Sequence changes in a nanobody modelled against a bacterial ribosomal subunit interface protein

The target was the ribosomal subunit interface protein from Bacteria, and the sequence used may be only one domain of it. The binder was a nanobody, numbered here sequentially along the chain shown, as was the target. Nothing was measured: the structures were computed, and the effect of each change was inferred from how favorably a structure prediction model rated the modelled interface.

Target sequence: MLKKFEIHGVHAKVDDQLKTYVTKKIGGLDRYISRHSRESAHVDVHLKEAKAKQKNNRYTCEVTVHLPHQVIVIKESTLNMYAAVDIVEAKLKQQLQKYKDLHGSGRLHRHLMARFRRHQPEL

Starting design: QVQLVETGGGLVQPGGSLRLSCTASGFTFSSNFMTWYRQAPGKQRELVAVIDTKGGDANYTDSVRGRFTISRDNTKNMVYLQMNSLKPEDTAVYYCNVLGSFSWGQGTQVTVSS

Predicted structure:
Amino acid sequence: MLKKFEIHGVHAKVDDQLKTYVTKKIGGLDRYISRHSRESAHVDVHLKEAKAKQKNNRYTCEVTVHLPHQVIVIKESTLNMYAAVDIVEAKLKQQLQKYKDLHGSGRLHRHLMARFRRHQPEL
Amino acid sequence: QVQLVETGGGLVQPGGSLRLSCTASGFTFSSNFMTWYRQAPGKQRELVAVIDTKGGDANYTDSVRGRFTISRDNTKNMVYLQMNSLKPEDTAVYYCNVLGSFSWGQGTQVTVSS
Repeated sequence: MLKKFEIHGVHAKVDDQLKTYVTKKIGGLDRYISRHSRESAHVDVHLKEAKAKQKNNRYTCEVTVHLPHQVIVIKESTLNMYAAVDIVEAKLKQQLQKYKDLHGSGRLHRHLMARFRRHQPEL
Repeated sequence: QVQLVETGGGLVQPGGSLRLSCTASGFTFSSNFMTWYRQAPGKQRELVAVIDTKGGDANYTDSVRGRFTISRDNTKNMVYLQMNSLKPEDTAVYYCNVLGSFSWGQGTQVTVSS
């Protein structure tokens, strides 16, 4: 179980149903974090609703995972908050698997953050 | 309780088309956003498309935008995925679902191969 898991709304209402969904989907990824890393891991979830009439990008889920030796940031926007959470969950799971594999192999660790910051403009 | 039945998968050559269908039950279909996901072997299940309650708005993952079209028929409790210009990378088991559900159907296999 993660010691720090926070959910914040940014111009969005976070009702109990959405909070439960995020906790299950994103919080449930703690099994991809080693027990030692879980003690120091910190997960922040920001749920944002854009102002009216942004059809394809109305809802944003941004998750920041603070781990020993790196920070993983995934931000996705779409037309529904639950869909944004689902997209982030899949991408975060993939990133956590890579982190675990690199640590488990004992190889020199490469920062996955370099790939994040060199991509196309954010939505 | 939530039940999803996916059909319409098959083997198709690159550049071909398929239309997937999904029959949904166990919830108020017309009040819920519907989705298609896919899962390729050894990969994470990923969201492919989402459609609003009335079918007025849809969004797609970048890899299928312009090629796939999600639609729905609220009188029949059905959601569809029209897949055009299929590529080998589209090979996967395709699943429909209602957003927020943890229940899954069996899916329908789509294979794009020469």

In the model, the starting design lay across a helical face of the target and the strand and loop residues beside it. Phe33, in CDR1, rested against the target's Leu79 and Asn80. In CDR2, Val50 met Leu79 and Ala83, Asp57 formed a salt bridge with Arg58, and Asn59 hydrogen-bonded to Thr78 and the backbone of Asn56. In CDR3, Leu99 lay against Asn80, Tyr82 and Ala83, while Phe102 reached Tyr21, Lys24 and Lys25. Three framework residues also took part: Tyr37 hydrogen-bonded to Asp86, Gln44 lay along Lys93, and Leu47 covered Ala83 and Ile87. This design was the first reference, and each round was compared with the best design so far.

The first round put threonine in place of both Asp57 and Ala58, neighbors in CDR2. The pair was predicted to bind more tightly than the starting design and became the reference. Asp57 had paired with the target's Arg58; Thr57 gave that up and lay against Lys55, Asn56 and Leu79 instead. Residue 58 stayed at the margin, near Asn56 and Leu79, before and after. A small side chain with both a methyl and a hydroxyl group may suit this mixed surface, though the round did not separate the two changes.

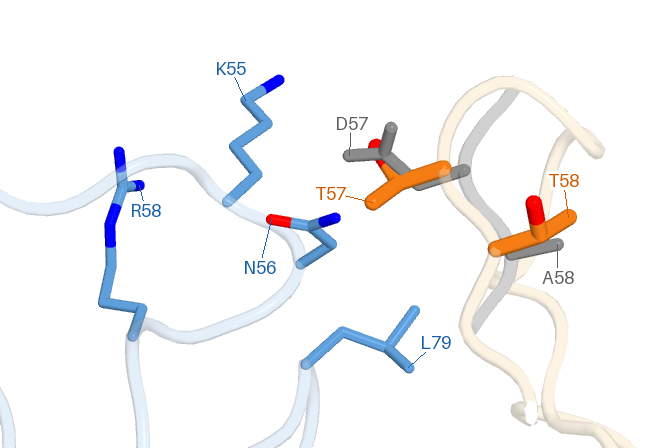
Close-up of threonine in place of Asp57 and Ala58, with the old side chains in gray, the new ones in orange and the target's Lys55, Asn56, Arg58 and Leu79 in blue. Each close-up shows one of several predicted models, with close polar atoms joined by dashes; the text goes by what most predictions agree on, which may be fewer bonds.

The second round combined valine in place of Phe33 with tyrosine in place of Phe102. The double variant was predicted to bind far more weakly, and the reference stood. Phe33 had covered the target's Leu79 and Asn80, and Phe102 its Tyr21, Lys24 and Lys25. The model did not settle on a placement for the variant, so no new contacts could be read. Valine offers much less surface than phenylalanine, which may have contributed, but the two effects could not be told apart.

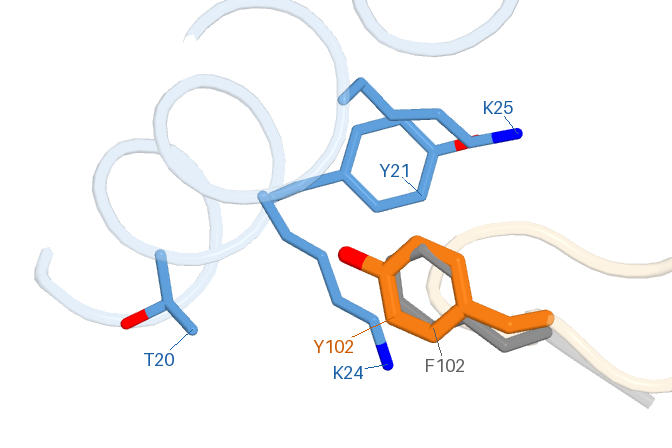
Close-up of tyrosine in place of Phe102, near the target's Thr20, Tyr21, Lys24 and Lys25.

The third round placed histidine in place of Asn59, in CDR2. It was predicted to bind far more weakly, so the reference was kept. Asn59 had hydrogen-bonded through its side chain to the backbone of the target's Asn56, and also to Thr78. His59 made neither bond and sat against Ile87 instead, while contacts from Gln44, Leu47 and Val50 were lost elsewhere. The bulkier ring probably could not take the place of the compact amide.

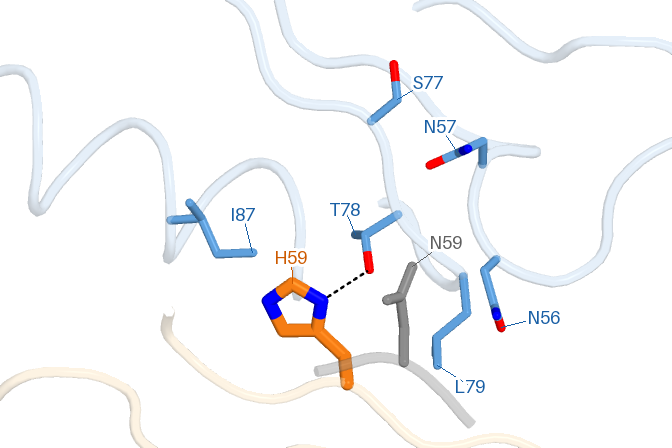
Close-up of histidine in place of Asn59, with the target's Asn56, Asn57, Ser77, Thr78, Leu79 and Ile87.

The fourth round tried glutamine in place of Thr57. This variant was predicted to bind more weakly, and Thr57 stayed in the reference. Threonine had touched the target's Lys55, Asn56 and Leu79; glutamine kept only Lys55, although the neighboring Asn59 picked up contact with Leu79. The longer, more flexible side chain seems to have fitted this spot less closely.

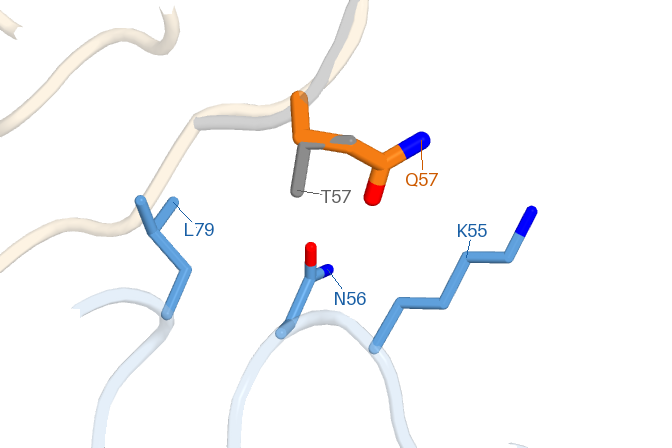
Close-up of glutamine in place of Thr57, with the target's Lys55, Asn56 and Leu79.

The fifth round tested leucine in place of Phe33, this time as a single change. It was predicted to bind far more weakly, and the reference did not move. Phe33 had lain against the target's Leu79 and Asn80, whereas the leucine variant had no reliable modelled placement. Leucine is greasy too, so hydrophobicity alone was apparently not enough; the larger aromatic ring may be what mattered.

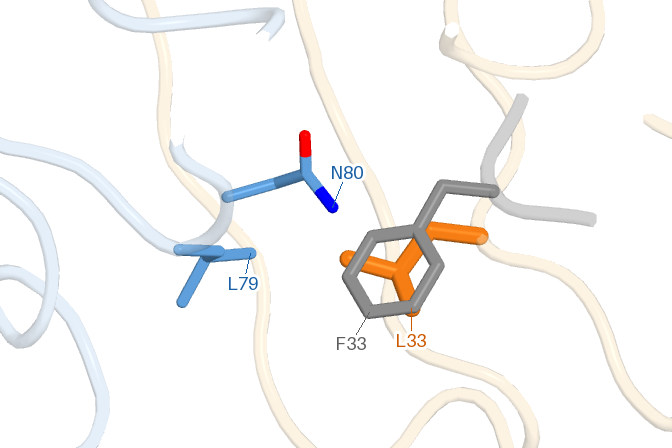
Close-up of leucine in place of Phe33, with the target's Leu79 and Asn80.

In the sixth round, isoleucine stood in place of Phe102, in CDR3. The prediction was for far weaker binding, and the reference was unchanged. Phe102 had spread over the target's Tyr21, Lys24 and Lys25; with isoleucine, the model gave no dependable position from which to read contacts. Losing the aromatic ring beside a tyrosine and two lysines is a plausible reason.

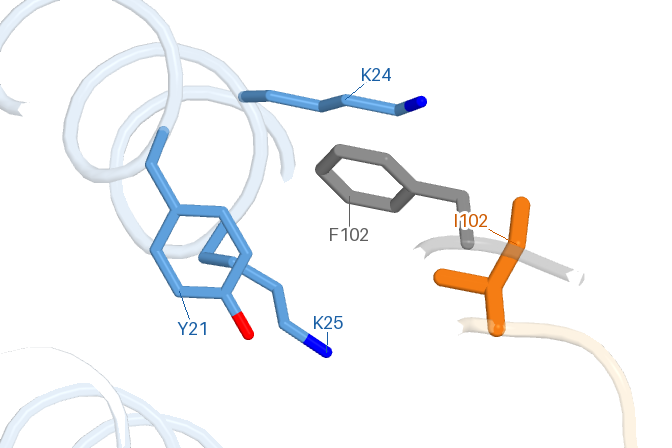
Close-up of isoleucine in place of Phe102, with the target's Tyr21, Lys24 and Lys25.

The seventh round returned to CDR2, with serine in place of Thr57 and alanine in place of Thr58. Together they were predicted to bind more weakly, so both threonines stayed. Ser57 only grazed the target's Lys55, Asn56 and Leu79, which Thr57 had covered more fully, and residue 58 remained marginal. Val50 and Asn59 gained contacts with Ala83 and Leu79, but the hydrogen bond from Gln44 to Gln97, present in the reference, was gone. Both changes removed a methyl group, which may explain the weaker result, though neither was tested alone here.

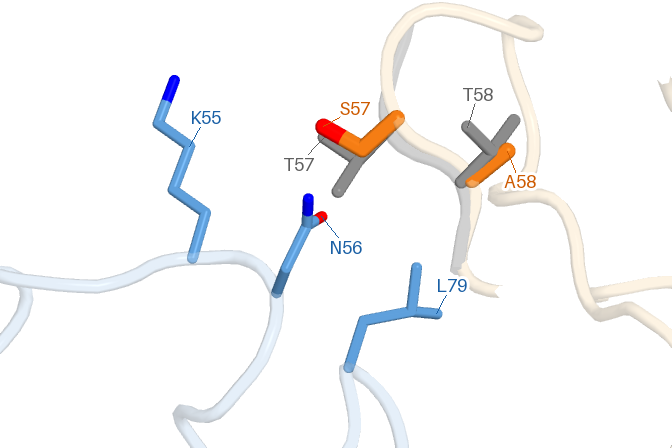
Close-up of serine in place of Thr57 and alanine in place of Thr58, with the target's Lys55, Asn56 and Leu79.

The eighth round put serine in place of Phe33. It was predicted to bind far more weakly, and the reference held. Where Phe33 had met the target's Leu79 and Asn80, the model offered no trustworthy placement for the variant. Serine is small and polar, so it probably could not replace the ring's contact with Leu79.

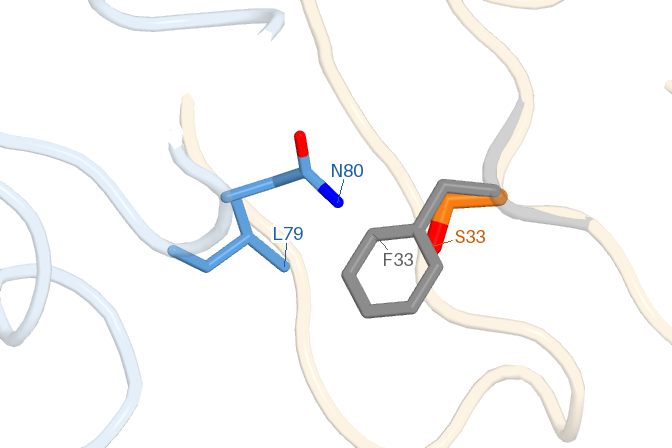
Close-up of serine in place of Phe33, laid onto the earlier design's pose, with the target's Leu79 and Asn80.

The ninth round paired leucine in place of Phe33 with serine in place of Phe102. The pair was predicted to bind far more weakly and was not carried forward. Both original rings had touched the target, Phe33 at Leu79 and Asn80 and Phe102 at Tyr21, Lys24 and Lys25, and the variant's position was too uncertain to interpret. Leucine at 33 had already fared as badly alone, so this round says little about serine at 102.

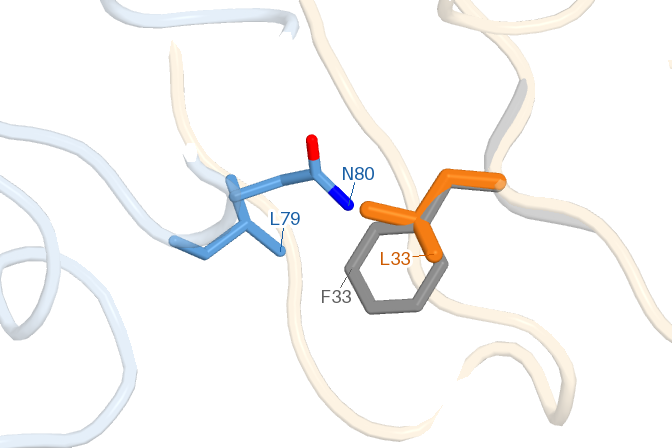
Close-up of leucine in place of Phe33, laid onto the earlier design's pose, with the target's Leu79 and Asn80.

The tenth round joined tyrosine in place of Phe33 to proline in place of Asp52, in CDR2. Binding was predicted to be far weaker, and the reference remained. Phe33 had rested on the target's Leu79 and Asn80, while Asp52 had made only slight contact with Leu79. No firm placement emerged for the variant. Proline can stiffen or distort a loop, which is one possible cause, but the changes were not separated.

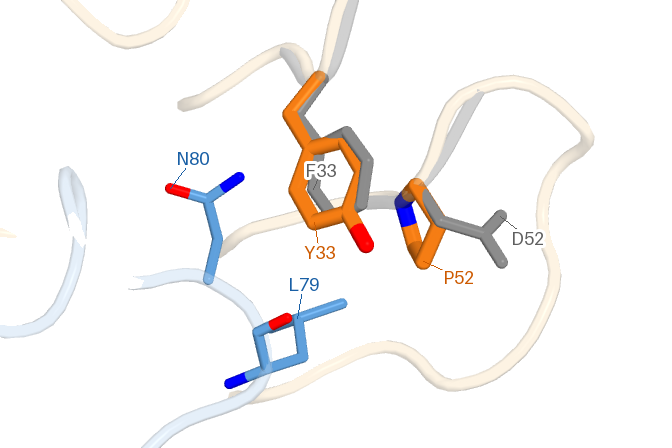
Close-up of tyrosine in place of Phe33 and proline in place of Asp52, laid onto the earlier design's pose, with the target's Leu79 and Asn80.

The eleventh round placed proline in place of Gly100, in CDR3. It was predicted to bind more tightly and became the new reference. Gly100 had merely brushed the target's Tyr21 and Tyr82; Pro100 lay firmly against both, and the backbone of Ser101 gained a hydrogen bond to Tyr21. There were losses as well: Asn59 no longer bonded to Thr78, and Phe102 kept Tyr21 but left Lys24 and Lys25. Glycine has no side chain, so the likely benefit was proline's added nonpolar surface beside two aromatic residues.

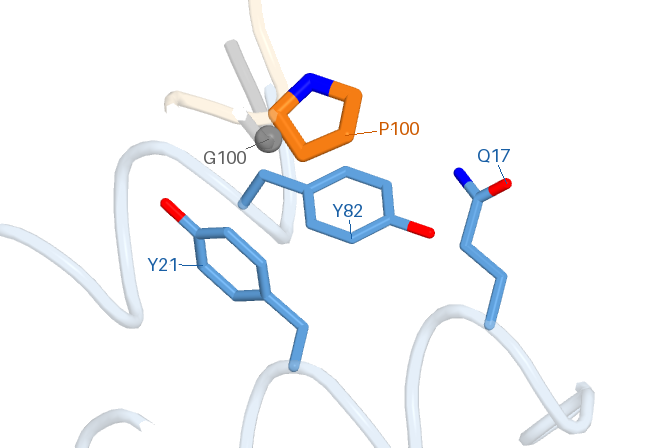
Close-up of proline in place of Gly100, with the target's Gln17, Tyr21 and Tyr82.

The twelfth round combined serine in place of Phe33 with phenylalanine in place of Ser101. The double variant was predicted to bind far more weakly, leaving the reference as it was. Phe33 had covered the target's Leu79 and Asn80, and the backbone of Ser101 had bonded to Tyr21; the variant had no pose firm enough to show what replaced them. Serine at 33 had done as badly alone against the previous reference, so the part played by Phe101 was unclear.

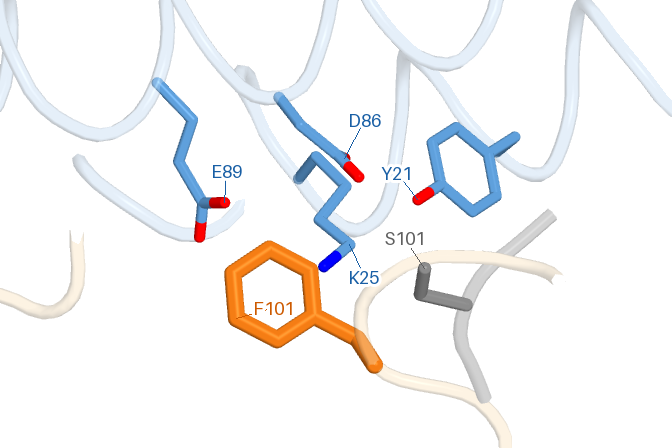
Close-up of phenylalanine in place of Ser101, laid onto the earlier design's pose, with the target's Tyr21, Lys25, Asp86 and Glu89.

The thirteenth round tried histidine in place of Phe102. It was predicted to bind about as tightly as the reference, which was therefore kept. Phe102 had rested on the target's Tyr21, and His102 touched that residue only lightly. Histidine is also aromatic, which may be why so little changed.

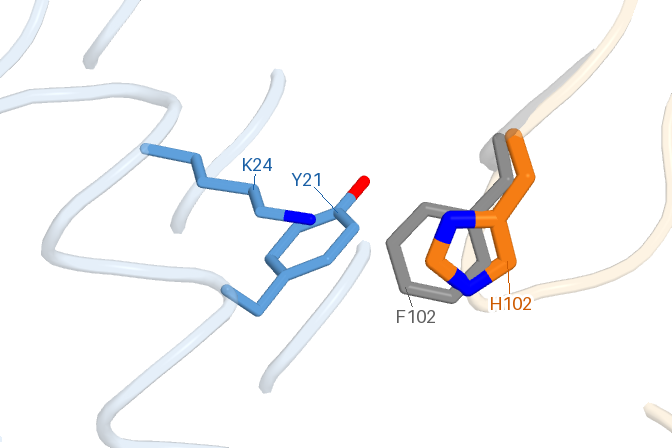
Close-up of histidine in place of Phe102, with the target's Tyr21 and Lys24.

The fourteenth round isolated phenylalanine in place of Ser101. It was predicted to bind more weakly, and Ser101 was retained. The backbone hydrogen bond to the target's Tyr21 disappeared, and Phe101 found no lasting contact of its own, though Asn59 regained its bond to Thr78. The bulky side chain may have disturbed the backbone position that the bond needed.

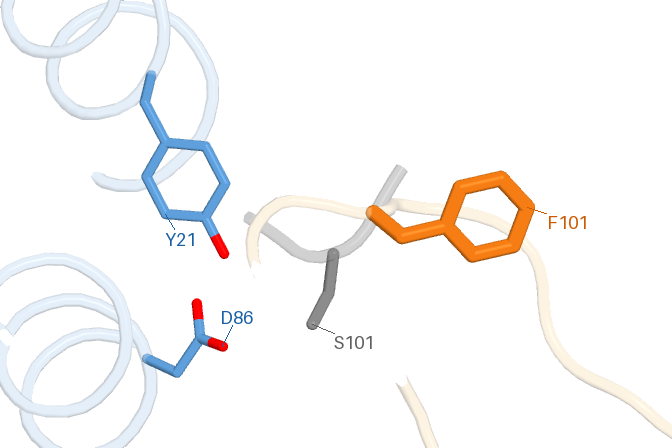
Close-up of phenylalanine in place of Ser101, with the target's Tyr21 and Asp86.

The fifteenth round put histidine in place of Thr58. It was predicted to bind far more weakly, and the reference stayed put. Thr58 had sat at the edge near the target's Asn56 and Leu79. His58 made a fuller contact with Asn56, including a hydrogen bond, and Tyr60 reached Thr78, but Thr57 lost Lys55, Asn56 and Leu79. The larger ring probably crowded out its neighbor, so a local gain came at a wider cost.

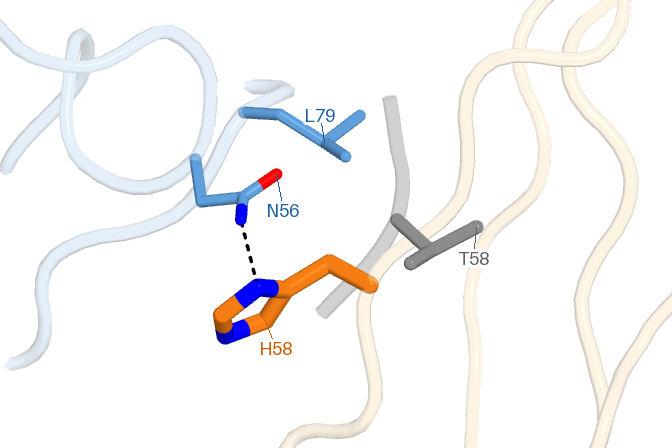
Close-up of histidine in place of Thr58, with the target's Asn56 and Leu79.

In the sixteenth round, phenylalanine took the place of Leu99, in CDR3. It was predicted to bind far more weakly, and leucine was kept. Leu99 had lain against the target's Asn80, Tyr82 and Ala83; the model could not place the variant reliably. The extra bulk of the ring may have been too much for this spot.

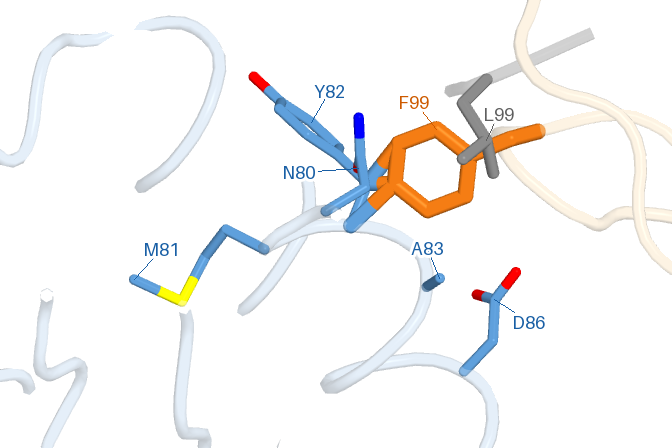
Close-up of phenylalanine in place of Leu99, with the target's Asn80, Met81, Tyr82, Ala83 and Asp86.

The seventeenth round set tyrosine in place of both Phe33 and Phe102. The pair was predicted to bind far more weakly, and the reference was unchanged. Tyr33 still met the target's Leu79 and Asn80, and Tyr102 met Tyr21 and also Lys24. Hydrogen bonds were lost elsewhere, from Gln44 to Gln97 and from Asn59 to Asn57. The contacts at the changed positions do not explain so large a drop.

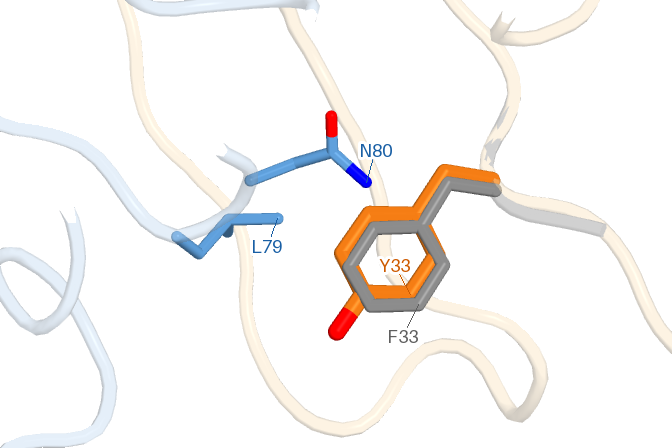
Close-up of tyrosine in place of Phe33, with the target's Leu79 and Asn80.

The eighteenth round combined isoleucine in place of Val50 with valine in place of Leu99. It was predicted to bind far more weakly and was not adopted. Ile50 kept Val50's contact with the target's Leu79, while Val99 held Tyr82 and Ala83 but lost Asn80. Ser101 gained a hydrogen bond to Lys25, yet Tyr37 lost its contacts with Asp86, and Leu47 left Ala83. Valine's shorter side chain may have weakened the packing, but the two changes were not separated.

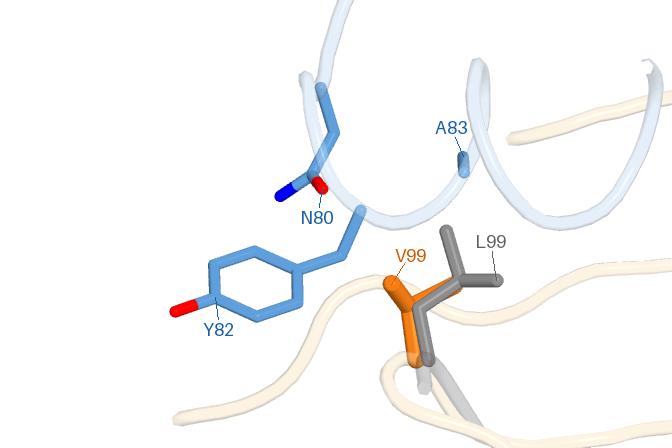
Close-up of valine in place of Leu99, with the old binder laid onto the new pose and the target's Asn80, Tyr82 and Ala83.

The best design overall was the reference set in the eleventh round, carrying Thr57, Thr58 and Pro100. It was predicted to bind far more tightly than the starting design, and its modelled interface was a confident one.

Final design: QVQLVETGGGLVQPGGSLRLSCTASGFTFSSNFMTWYRQAPGKQRELVAVIDTKGGTTNYTDSVRGRFTISRDNTKNMVYLQMNSLKPEDTAVYYCNVLPSFSWGQGTQVTVSS

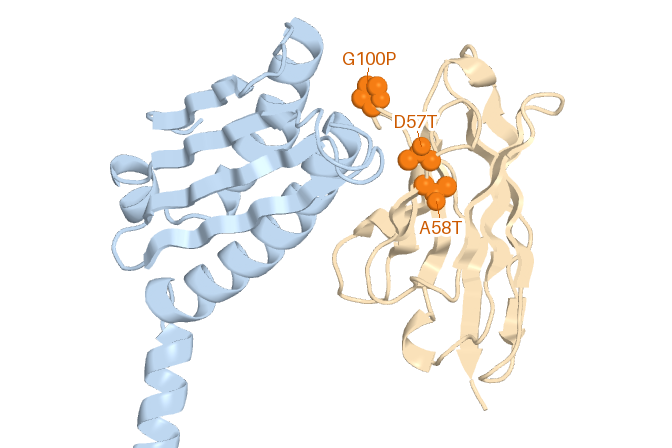
The whole final complex, with the target in pale blue, the binder in pale orange and the side chains that differ from the start as orange spheres.

Taken together, the predictions favor a binder that covers the target's Leu79 and Asn80 with phenylalanine at position 33. Leucine and serine each failed there alone, while valine and tyrosine were tried only alongside other changes. At 99, leucine is favored over the larger phenylalanine; valine was not tested alone. Proline at 100 suits the surface formed by Tyr21 and Tyr82. An aromatic side chain seems preferable at 102, where histidine matched phenylalanine in the later reference but isoleucine did badly in the earlier one. In CDR2, the polar loop around Lys55 and Asn56 favors threonine at 57 over glutamine, and asparagine at 59 for its hydrogen bonds to the loop. Position 58 favors a small residue, since histidine there displaced Thr57, although threonine's advantage over alanine was never isolated. The untested framework residues Tyr37, Gln44 and Leu47 also appear worth keeping for their contacts along the helix from Tyr82 to Gln97. The predictions advise against bulky rings at 58, 59, 99 and 101, and against trading the ring at 33 for a smaller side chain.